Biochemist: What are the two sequences?

Structural biologist: The target is the divalent-cation tolerance protein CutA from Paracoccaceae, possibly a single domain of it: MILRLLTYLSSPEAARALATALLDARLIACANIGPAVESHYTWDGARQVDAETQLWLKTRTDLRDRVMAEITRLHPYEVPLIAADEIDVNADYAAWVSDQTR

The starting binder is an antibody Fv: VH: QVQLVQSGAEVKKPGSSVKVSCKASGGNASKKAISWVRQAPGQGLEWMGGINPRYDITNYAQKFQGRVTITADESSAYMELSSLRSEDTAVYYCATSDDPKNPDILHYWGQGTLVTVSS VL: DIQMTQSPSTLSASVGDRVTITCRASQNISKDLAWYQQKPGKAPNLLIYKASTLNTGVPSRFSGSGSGTEFTLTISSLQPDDLATYYCQQTLFLVTFGQGTKVEVK

The two are predicted to dock like this:
């Protein structure tokens, strides 16, 4: 079992900045910066269409509260998505995640 | 359109504190993220910090960490700077964004508040 | 902190001239850069955000370009109303401003 988190940022550079901060703090083991996605939403009564960058993060399950708090603090968005789920992974990967987040 | 109206000019002695207010109105003024930027006479713009009032999250520029406190209520933000020195003499601006994904892009600015620190 | 360095600090130009102001970031900031104009006694006014997008109401003689670490504000034909100080601002992380470029009449 490890924890997987999902968030979105306005650019790959913003995703890289957040990922670097979390890696340097040893709060995550890995960040996957995805390609741009097209986001559709309504804000202040107006339909918006813009690009976002998907960011997946992998960490220990017991770091959930610390990681979510740090993402909230560093995230540039006024209302960011920070989603988390626990996932089963191969044992060597889970051990590696534990080693990287010590 | 969002409008930002700041409190009036202040004259302070060294060692004291000042608290500048910024009232947001119009548009979607409630719970907007607010930034504070100052400008000493003849000098450039200097970001002090900001607040996201939805989560009560503040970020401060390293230079002001420990001396500045930014707070907010429903429609207003406040910046308090302590242990004032003469070099804190400046115009203090509040500002906000139209873009919730880029709250540091400052679309709207208050009129500025002159704070003068002199003995 | 991400340092922003503008050049030149002061620029003398005549009405009608093409004016170019450069801003350099100490690290890659993608297109997370804004430009502001400030006239004496006034609050700054947003000109350009995301390196090249004009803010509403900004005259088309203003343009911005660049990505990564080097950015340019261009005024294609300087007007008297454009005599001001210009600031760049990175918006990637923990906002920093450039030191400003004052545009004066030659």
């Amino acid at each position: 079992m490890i924890l997987r988190l999902l968030t979105y940022l306005s650019s790959p550079e913003a995703a890289r900045a957040l990922a670097t901060a979390l890696l340097d703090a040893r709060l995550i083991a890995c960040a996957n910066i995805g390609p741009a996605v097209e986001s559709h939403y309504t804000w202040d009564g107006a339909r918006q269409v813009d690009a976002e960058t998907q960011l997946w993060l992998k960490t220990r399950t017991d770091l959930r509260d610390r990681v979510m708090a740090e993402i909230t603090r560093l995230h540039p968005y006024e209302v960011p998505l920070i989603a988390a789920d626990e996932i089963d992974v191969n044992a060597d990967y889970a051990a590696w995640v534990s080693d990287q987040t010590r | 359109q969002v409008q930002l109206v700041q409190s009036g000019a202040e004259v302070k002695k060294p060692g004291s504190s000042v608290k500048v207010s910024c009232k947001a109105s119009g548009g979607n003024a409630s719970k907007k993220a607010i930034s504070w930027v100052r400008q000493a006479p003849g000098q450039g713009l200097e970001w002090m910090g900001g607040i996201n009032p939805r989560y009560d999250i503040t970020n401060y520029a390293q230079k002001f960490q420990g001396r500045v406190t930014i707070t907010a209520d429903e429609s207003s933000a406040y910046m308090e700077l302590s242990s004032l020195r003469s070099e804190d003499t400046a115009v203090y601006y509040c500002a906000t964004s139209d873009d919730p994904k880029n709250p540091d892009i400052l679309h709207y600015w208050g009129q500025g508040t002159l704070v003068t620190v002199s003995s | 902190d991400i340092q922003m360095t503008q050049s030149p600090s002061t620029l003398s130009a005549s009405v009608g001239d093409r004016v170019t102001i450069t801003c350099r970031a100490s690290q890659n900031i993608s297109k997370d850069l804004a430009w502001y104009q400030q006239k004496p006694g006034k609050a700054p006014n947003l000109l350009i955000y995301k390196a090249s997008t004009l803010n509403t109401g900004v005259p088309s003689r203003f343009s911005g370009s660049g990505s990564g670490t080097e950015f340019t504000l261009t005024i294609s034909s300087l007007q008297p109303d454009d005599l001001a100080t210009y600031y760049c601002q990175q918006t990637l992380f923990l906002v920093t401003f450039g030191q400003g470029t004052k545009v004066e009449v030659k």

HC and LC mark its heavy and light chains, each numbered sequentially, and residues without either label belong to the target. All structures and outcomes here are computed predictions, not laboratory measurements.

Biochemist: Where does the antibody sit?

Structural biologist: The heavy chain meets a helix and loop spanning Thr72 to Pro80, along with a patch comprising Tyr41, Trp43, Asp44, Asp50 and Glu52. The light chain faces the helix carrying Glu13, Ala14 and Ala17. This design is our baseline, and a candidate replaces the baseline only by outperforming it.

Biochemist: Would HC Lys101 to Glu help or hurt the interaction with the target?

Structural biologist: Hurt, the prediction says. This CDR-H3 lysine forms salt bridges with Asp50 and Glu52 and lies against Tyr41 and Tyr77. With glutamate, no reliable binding pose emerges, probably because a negative charge now confronts an acidic patch.

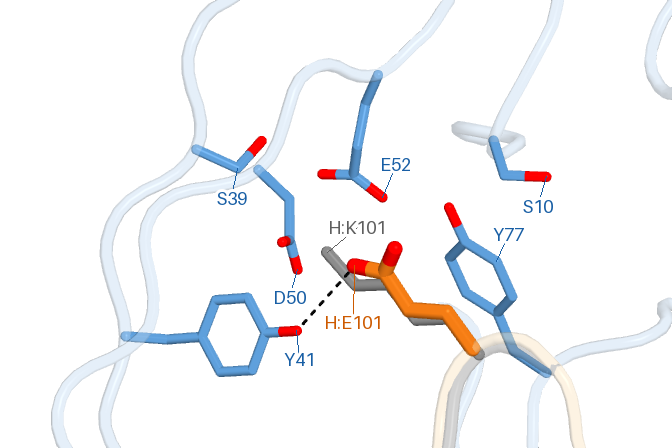
HC Lys101 to Glu near Tyr41, Asp50, Glu52 and Tyr77, with the old side chain gray, the new one orange and target residues blue. Throughout, dashed lines are the polar contacts of just the one model drawn; the text goes by what most predictions agree on, which may be fewer bonds.

Biochemist: Does HC Lys32 to Val with HC Tyr55 to Phe reduce the binder's affinity?

Structural biologist: Yes, predicted affinity decreases. Lys32 in CDR-H1 grazes Glu78, while Tyr55 in CDR-H2 rests on Thr72 and Pro80. The candidate sheds a charge and a hydroxyl, and its placement becomes uncertain, so I can't say which matters.

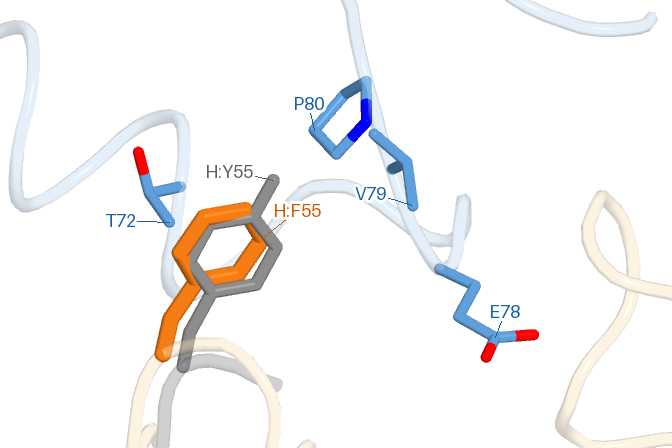
HC Tyr55 to Phe near Thr72 and Pro80.

Biochemist: Would HC Asn59 to Trp with LC Asn28 to Lys hurt the binder's grip?

Structural biologist: No, modelled binding holds steady. In CDR-H2, the tryptophan hydrogen-bonds to the backbone of Arg73, which the asparagine only brushes. In CDR-L1, the lysine mostly loses the asparagine's contact with Glu13, despite their opposite charges. Gain and loss may cancel.

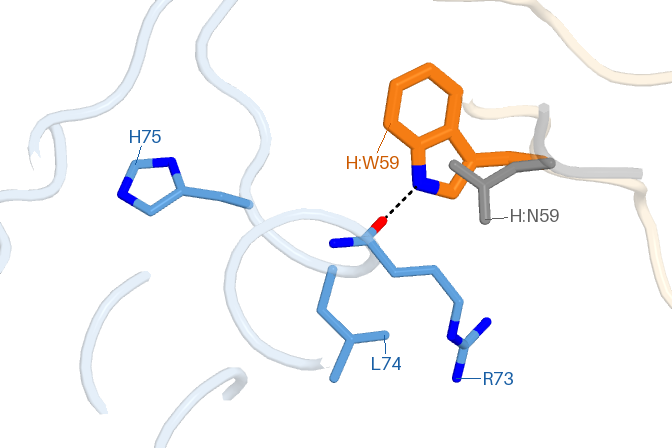
HC Asn59 to Trp near Arg73 and Leu74.

Biochemist: Would HC Asn28 to Phe with HC Lys101 to Ile help or hurt?

Structural biologist: They are predicted to hurt. Hydrophobic side chains can replace neither the hydrogen bond from Asn28 in CDR-H1 to Asp44 nor the salt bridges of Lys101, and no convincing pose remains. Given the glutamate result, I suspect the lost lysine, but the pair doesn't isolate it.

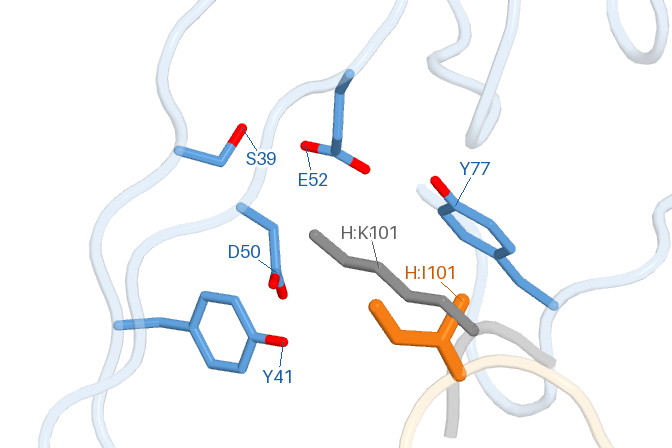
HC Lys101 to Ile near Asp50 and Glu52.

Biochemist: Does LC Asn28 to Thr with LC Phe93 to Tyr reduce affinity?

Structural biologist: No, computed affinity seems steady. Threonine keeps the contact with Glu13 and adds a hydrogen bond, which may be worth little if water competes for it. At 93, in CDR-L3, neither ring engages the target consistently.

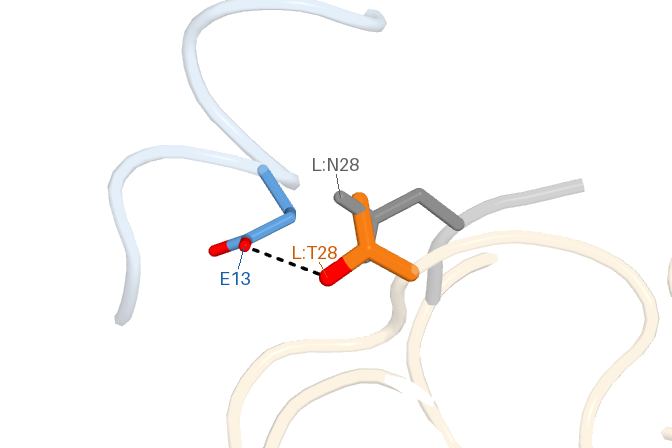
LC Asn28 to Thr beside Glu13.

Biochemist: Would HC Arg54 to Gln with HC Asn59 to Tyr hurt the grip?

Structural biologist: Yes, modelled binding weakens. These CDR-H2 substitutions replace an arginine lying against Val79 and an asparagine just reaching Arg73, and the complex can't be placed with confidence. Since 59 has already accepted a large ring, losing the long, charged arginine is the likelier cause, though that is inference.

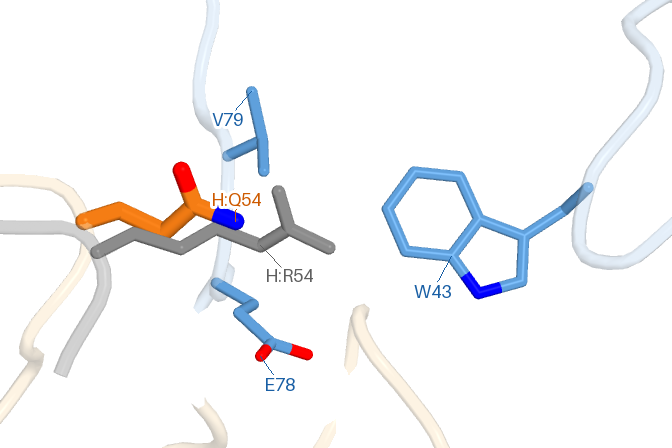
HC Arg54 to Gln near Trp43, Glu78 and Val79.

Biochemist: Would HC Ala33 to Phe with LC Ser30 to Gln help or hurt?

Structural biologist: Neither, really, as predicted here. Position 33 in CDR-H1 bonds to Glu78 through its backbone, which phenylalanine can still do. Glutamine in CDR-L1 touches Glu13 without the serine's hydrogen bond, and LC Leu92 comes away from Glu13 and Ala14, at no apparent net cost.

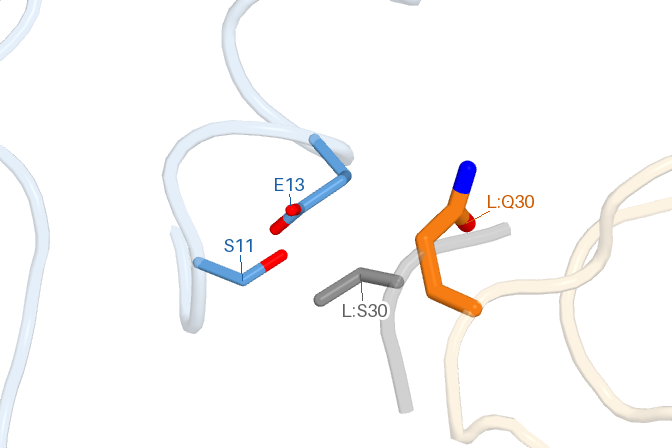
LC Ser30 to Gln near Ser11 and Glu13.

Biochemist: Does LC Leu92 to Tyr reduce affinity?

Structural biologist: No, predicted affinity increases, and this becomes the baseline. The CDR-L3 leucine sits against Glu13 and Ala14, whereas the tyrosine makes no lasting contact. HC Asn28 gains a backbone hydrogen bond to Asp44 elsewhere, but the local contacts don't explain the improvement.

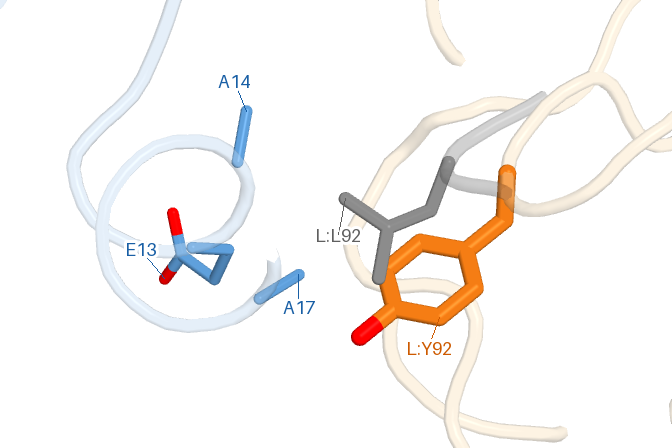
LC Leu92 to Tyr near Glu13, Ala14 and Ala17.

Biochemist: Would HC Asn52 to Tyr with LC Lys50 to Tyr hurt the grip?

Structural biologist: Yes, predicted binding is far weaker. Asn52 in CDR-H2 hydrogen-bonds to the Glu78 backbone, while Lys50 in CDR-L2 only skims Ser10. The candidate has no dependable pose. A bulky ring at 52 could break that bond and crowd the loop, although the other tyrosine may contribute.

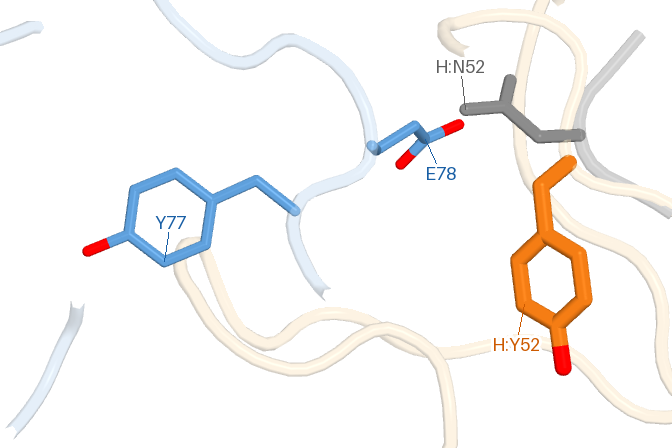
HC Asn52 to Tyr near Tyr77 and Glu78, with the variant laid onto the earlier design's pose.

Biochemist: Would HC Ala33 to Ser with LC Phe93 to Met help or hurt?

Structural biologist: Help, by the prediction, and both enter the baseline. Serine keeps the backbone bond to Glu78 and adds another through its hydroxyl, a natural partner for a carboxylate. HC Pro100 and HC Pro103 also settle against Glu78, and HC Lys32 forms a salt bridge with Asp44 as HC Asn28 loosens from it. Methionine, like phenylalanine, has no stable contact here, so serine offers the clearer explanation, without being tested alone.

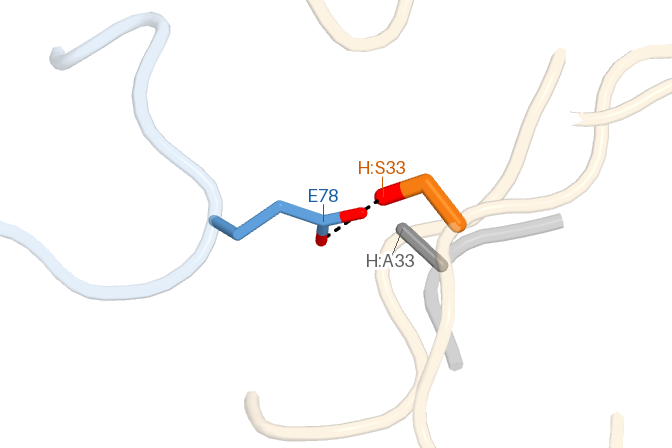
HC Ala33 to Ser beside Glu78.

Biochemist: Does HC Pro103 to Lys with LC Tyr92 to Leu reduce affinity?

Structural biologist: No, modelled affinity rises, and the pair is carried forward. Proline in CDR-H3 leans on Pro76 and Glu78 but has no backbone NH to donate. Lysine makes a backbone-to-backbone hydrogen bond with Pro76 and also bonds to the His75 backbone. The restored leucine covers Glu13, Ala14 and Ala17, where tyrosine only grazes Glu13. HC Asn59 now hydrogen-bonds with Arg73, while a few contacts go, including the HC Lys32 salt bridge. Either substitution could be responsible, or both.

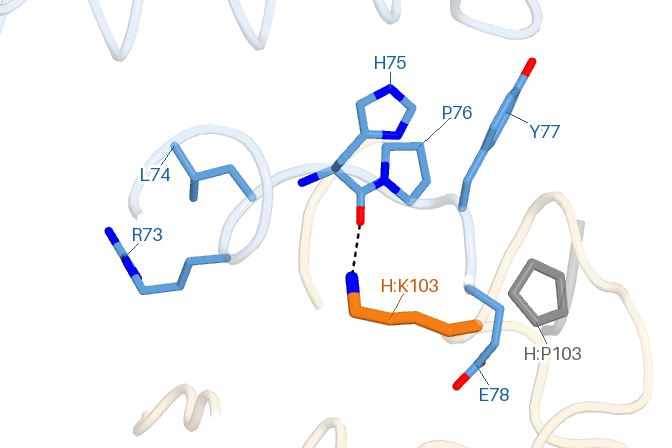
HC Pro103 to Lys near His75, Pro76 and Glu78.

Biochemist: Would HC Pro100 to His with LC Asp32 to Ser hurt the grip?

Structural biologist: No, binding is expected to hold. Histidine preserves this CDR-H3 position's contact with Trp43 and backbone bond to Glu78, and adds a hydrogen bond to Tyr41. However, HC Lys101 loses its packing with Tyr41 and its bridge to Glu52, perhaps offsetting that. The CDR-L1 serine gives up a faint contact with Ser11.

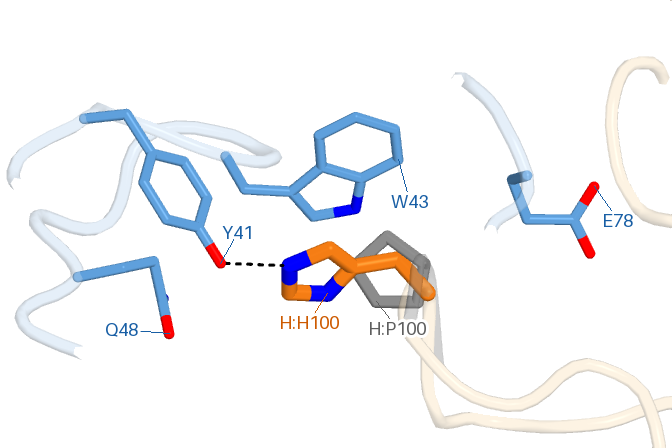
HC Pro100 to His near Tyr41, Trp43 and Glu78.

Biochemist: Would HC Tyr55 to Ile with HC Asn59 to Tyr help or hurt?

Structural biologist: Neither, in the prediction. Isoleucine only brushes Thr72, where tyrosine rests firmly, and the new ring at 59 lies against Arg73 without the asparagine's hydrogen bonds. HC Ile57 leaves Arg73, while HC Arg54 reaches Trp43. This part of CDR-H2 seems adaptable.

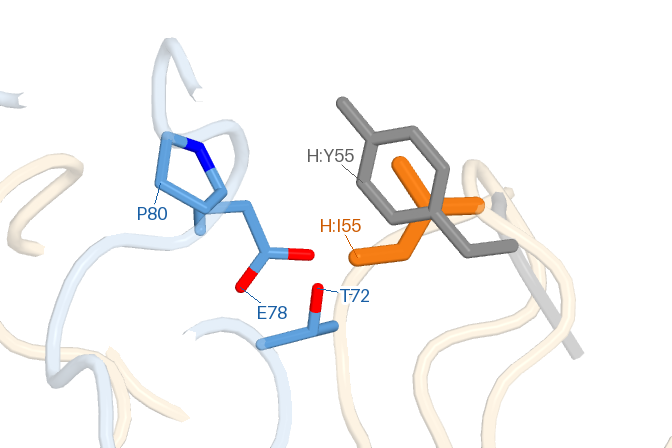
HC Tyr55 to Ile near Thr72, Glu78 and Pro80, with the old binder laid onto the new pose.

Biochemist: Does HC Lys101 to Val with LC Leu94 to Asp reduce affinity?

Structural biologist: Yes, predicted affinity falls sharply. Valine still touches Tyr77 but loses Tyr41 and the salt bridges to Asp50 and Glu52. In CDR-L3, Leu94 has come to rest on Leu74, and aspartate all but abandons that hydrophobic contact. Both changes look chemically mismatched, and I can't divide the blame.

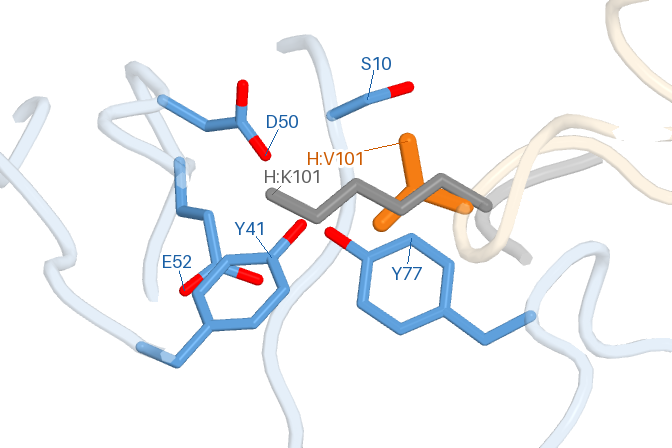
HC Lys101 to Val near Tyr41, Asp50, Glu52 and Tyr77.

Biochemist: Would LC Leu92 to Thr hurt the grip?

Structural biologist: Yes, computed binding weakens. Leucine spans Glu13, Ala14 and Ala17, while threonine reaches only Ala14. The shorter, more polar side chain probably covers too little of this helix in the current baseline.

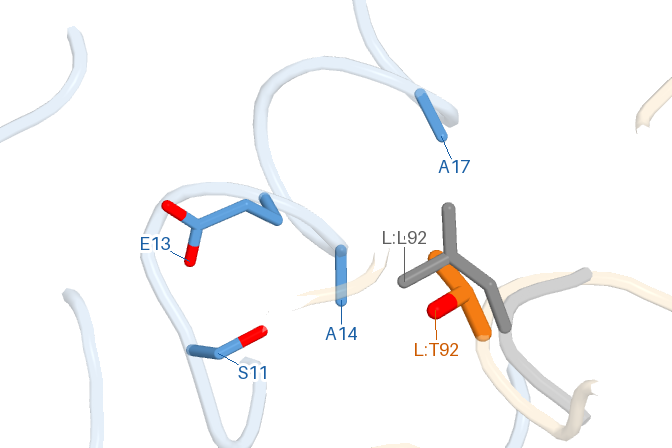
LC Leu92 to Thr near Glu13, Ala14 and Ala17.

Biochemist: Would HC Asn28 to Ser help or hurt?

Structural biologist: Neither is predicted. By now the asparagine only skims Asp44, so little is lost when serine fails to hold that contact.

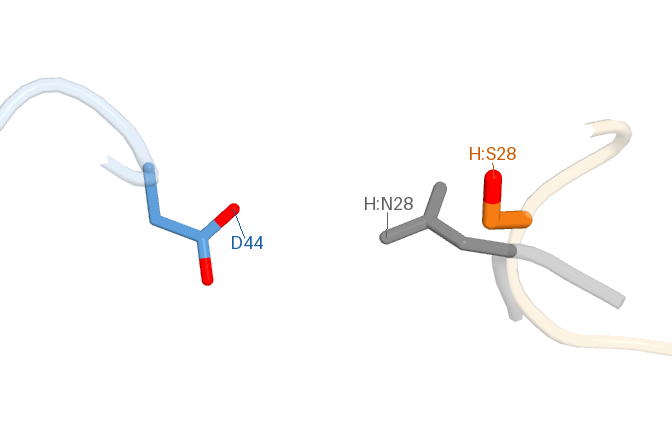
HC Asn28 to Ser near Asp44.

Biochemist: Does HC Thr58 to Ser reduce affinity?

Structural biologist: No, modelled affinity is about the same. Either residue at this CDR-H2 position makes only glancing contact with Arg73, so the methyl group seems dispensable.

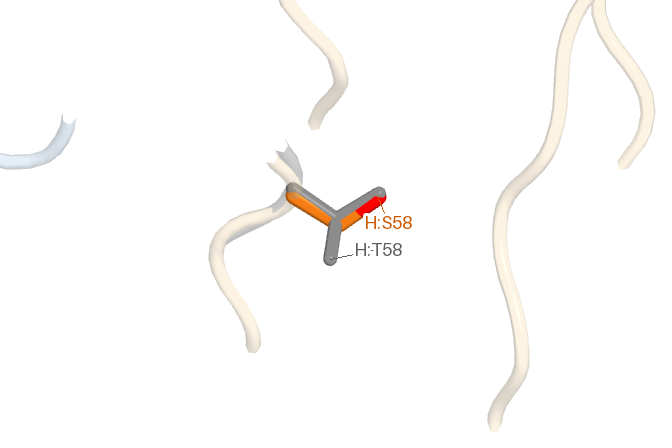
HC Thr58 to Ser, with no target residue close enough to be drawn.

Biochemist: Would LC Leu92 to Tyr with LC Met93 to Trp hurt the grip?

Structural biologist: Yes, predicted binding weakens. Met93 now lies against Ala17 and Leu74, and tryptophan extends that to Ala21. But tyrosine gives up Ala14, LC Leu94 loses Leu74, and LC Asn28 loses Glu13. Since tyrosine at 92 helps in an earlier setting, the trouble may be the tryptophan, or adjacent rings crowding the loop.

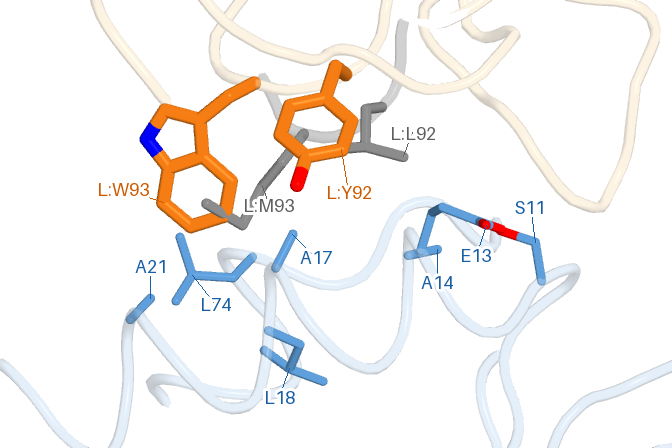
LC Met93 to Trp and LC Leu92 to Tyr near Glu13, Ala14, Ala17, Ala21 and Leu74.

Biochemist: Which design comes out best overall?

Structural biologist: The current baseline, with HC Ala33 to Ser, HC Pro103 to Lys and LC Phe93 to Met, and leucine back at LC 92. Its interface is confidently modelled, and it is predicted to bind far better than the start: VH: QVQLVQSGAEVKKPGSSVKVSCKASGGNASKKSISWVRQAPGQGLEWMGGINPRYDITNYAQKFQGRVTITADESSAYMELSSLRSEDTAVYYCATSDDPKNKDILHYWGQGTLVTVSS VL: DIQMTQSPSTLSASVGDRVTITCRASQNISKDLAWYQQKPGKAPNLLIYKASTLNTGVPSRFSGSGSGTEFTLTISSLQPDDLATYYCQQTLMLVTFGQGTKVEVK

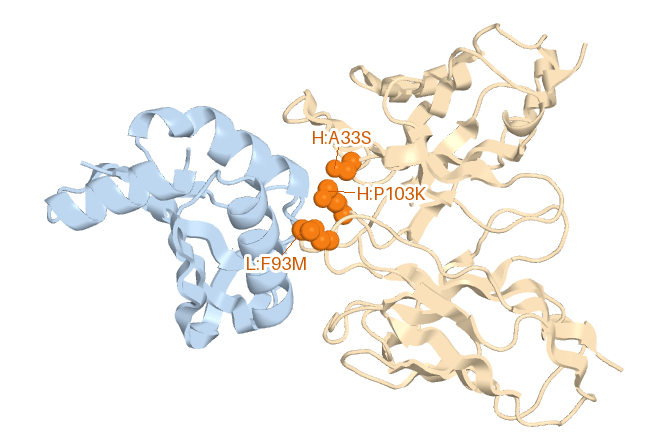
The final complex, with the target pale blue, the binder pale orange and side chains that differ from the start as orange spheres.

Biochemist: So what does this target want from a binder?

Structural biologist: The predictions favor lysine at HC 101, pairing with Asp50 and Glu52 beside Tyr41 and Tyr77. They also favor hydrogen bonds along the loop from His75 to Glu78, supplied by small polar side chains at HC 33 and 52, the backbone of HC 100, and lysine at HC 103. On the light chain, they favor medium-sized hydrophobic residues, Leu92, Met93 and Leu94, over Ala14, Ala17 and Leu74, although the preference at 92 depends on its surroundings. HC 55, 58 and 59 and LC 28 and 30 appear more forgiving.

The clearest things to avoid are an acid at HC 101 and threonine at LC 92. On evidence from paired substitutions only, the predictions also discourage hydrophobic residues at HC 101, a ring at HC 52, giving up HC Arg54, an acid at LC 94, and large rings at both LC 92 and 93.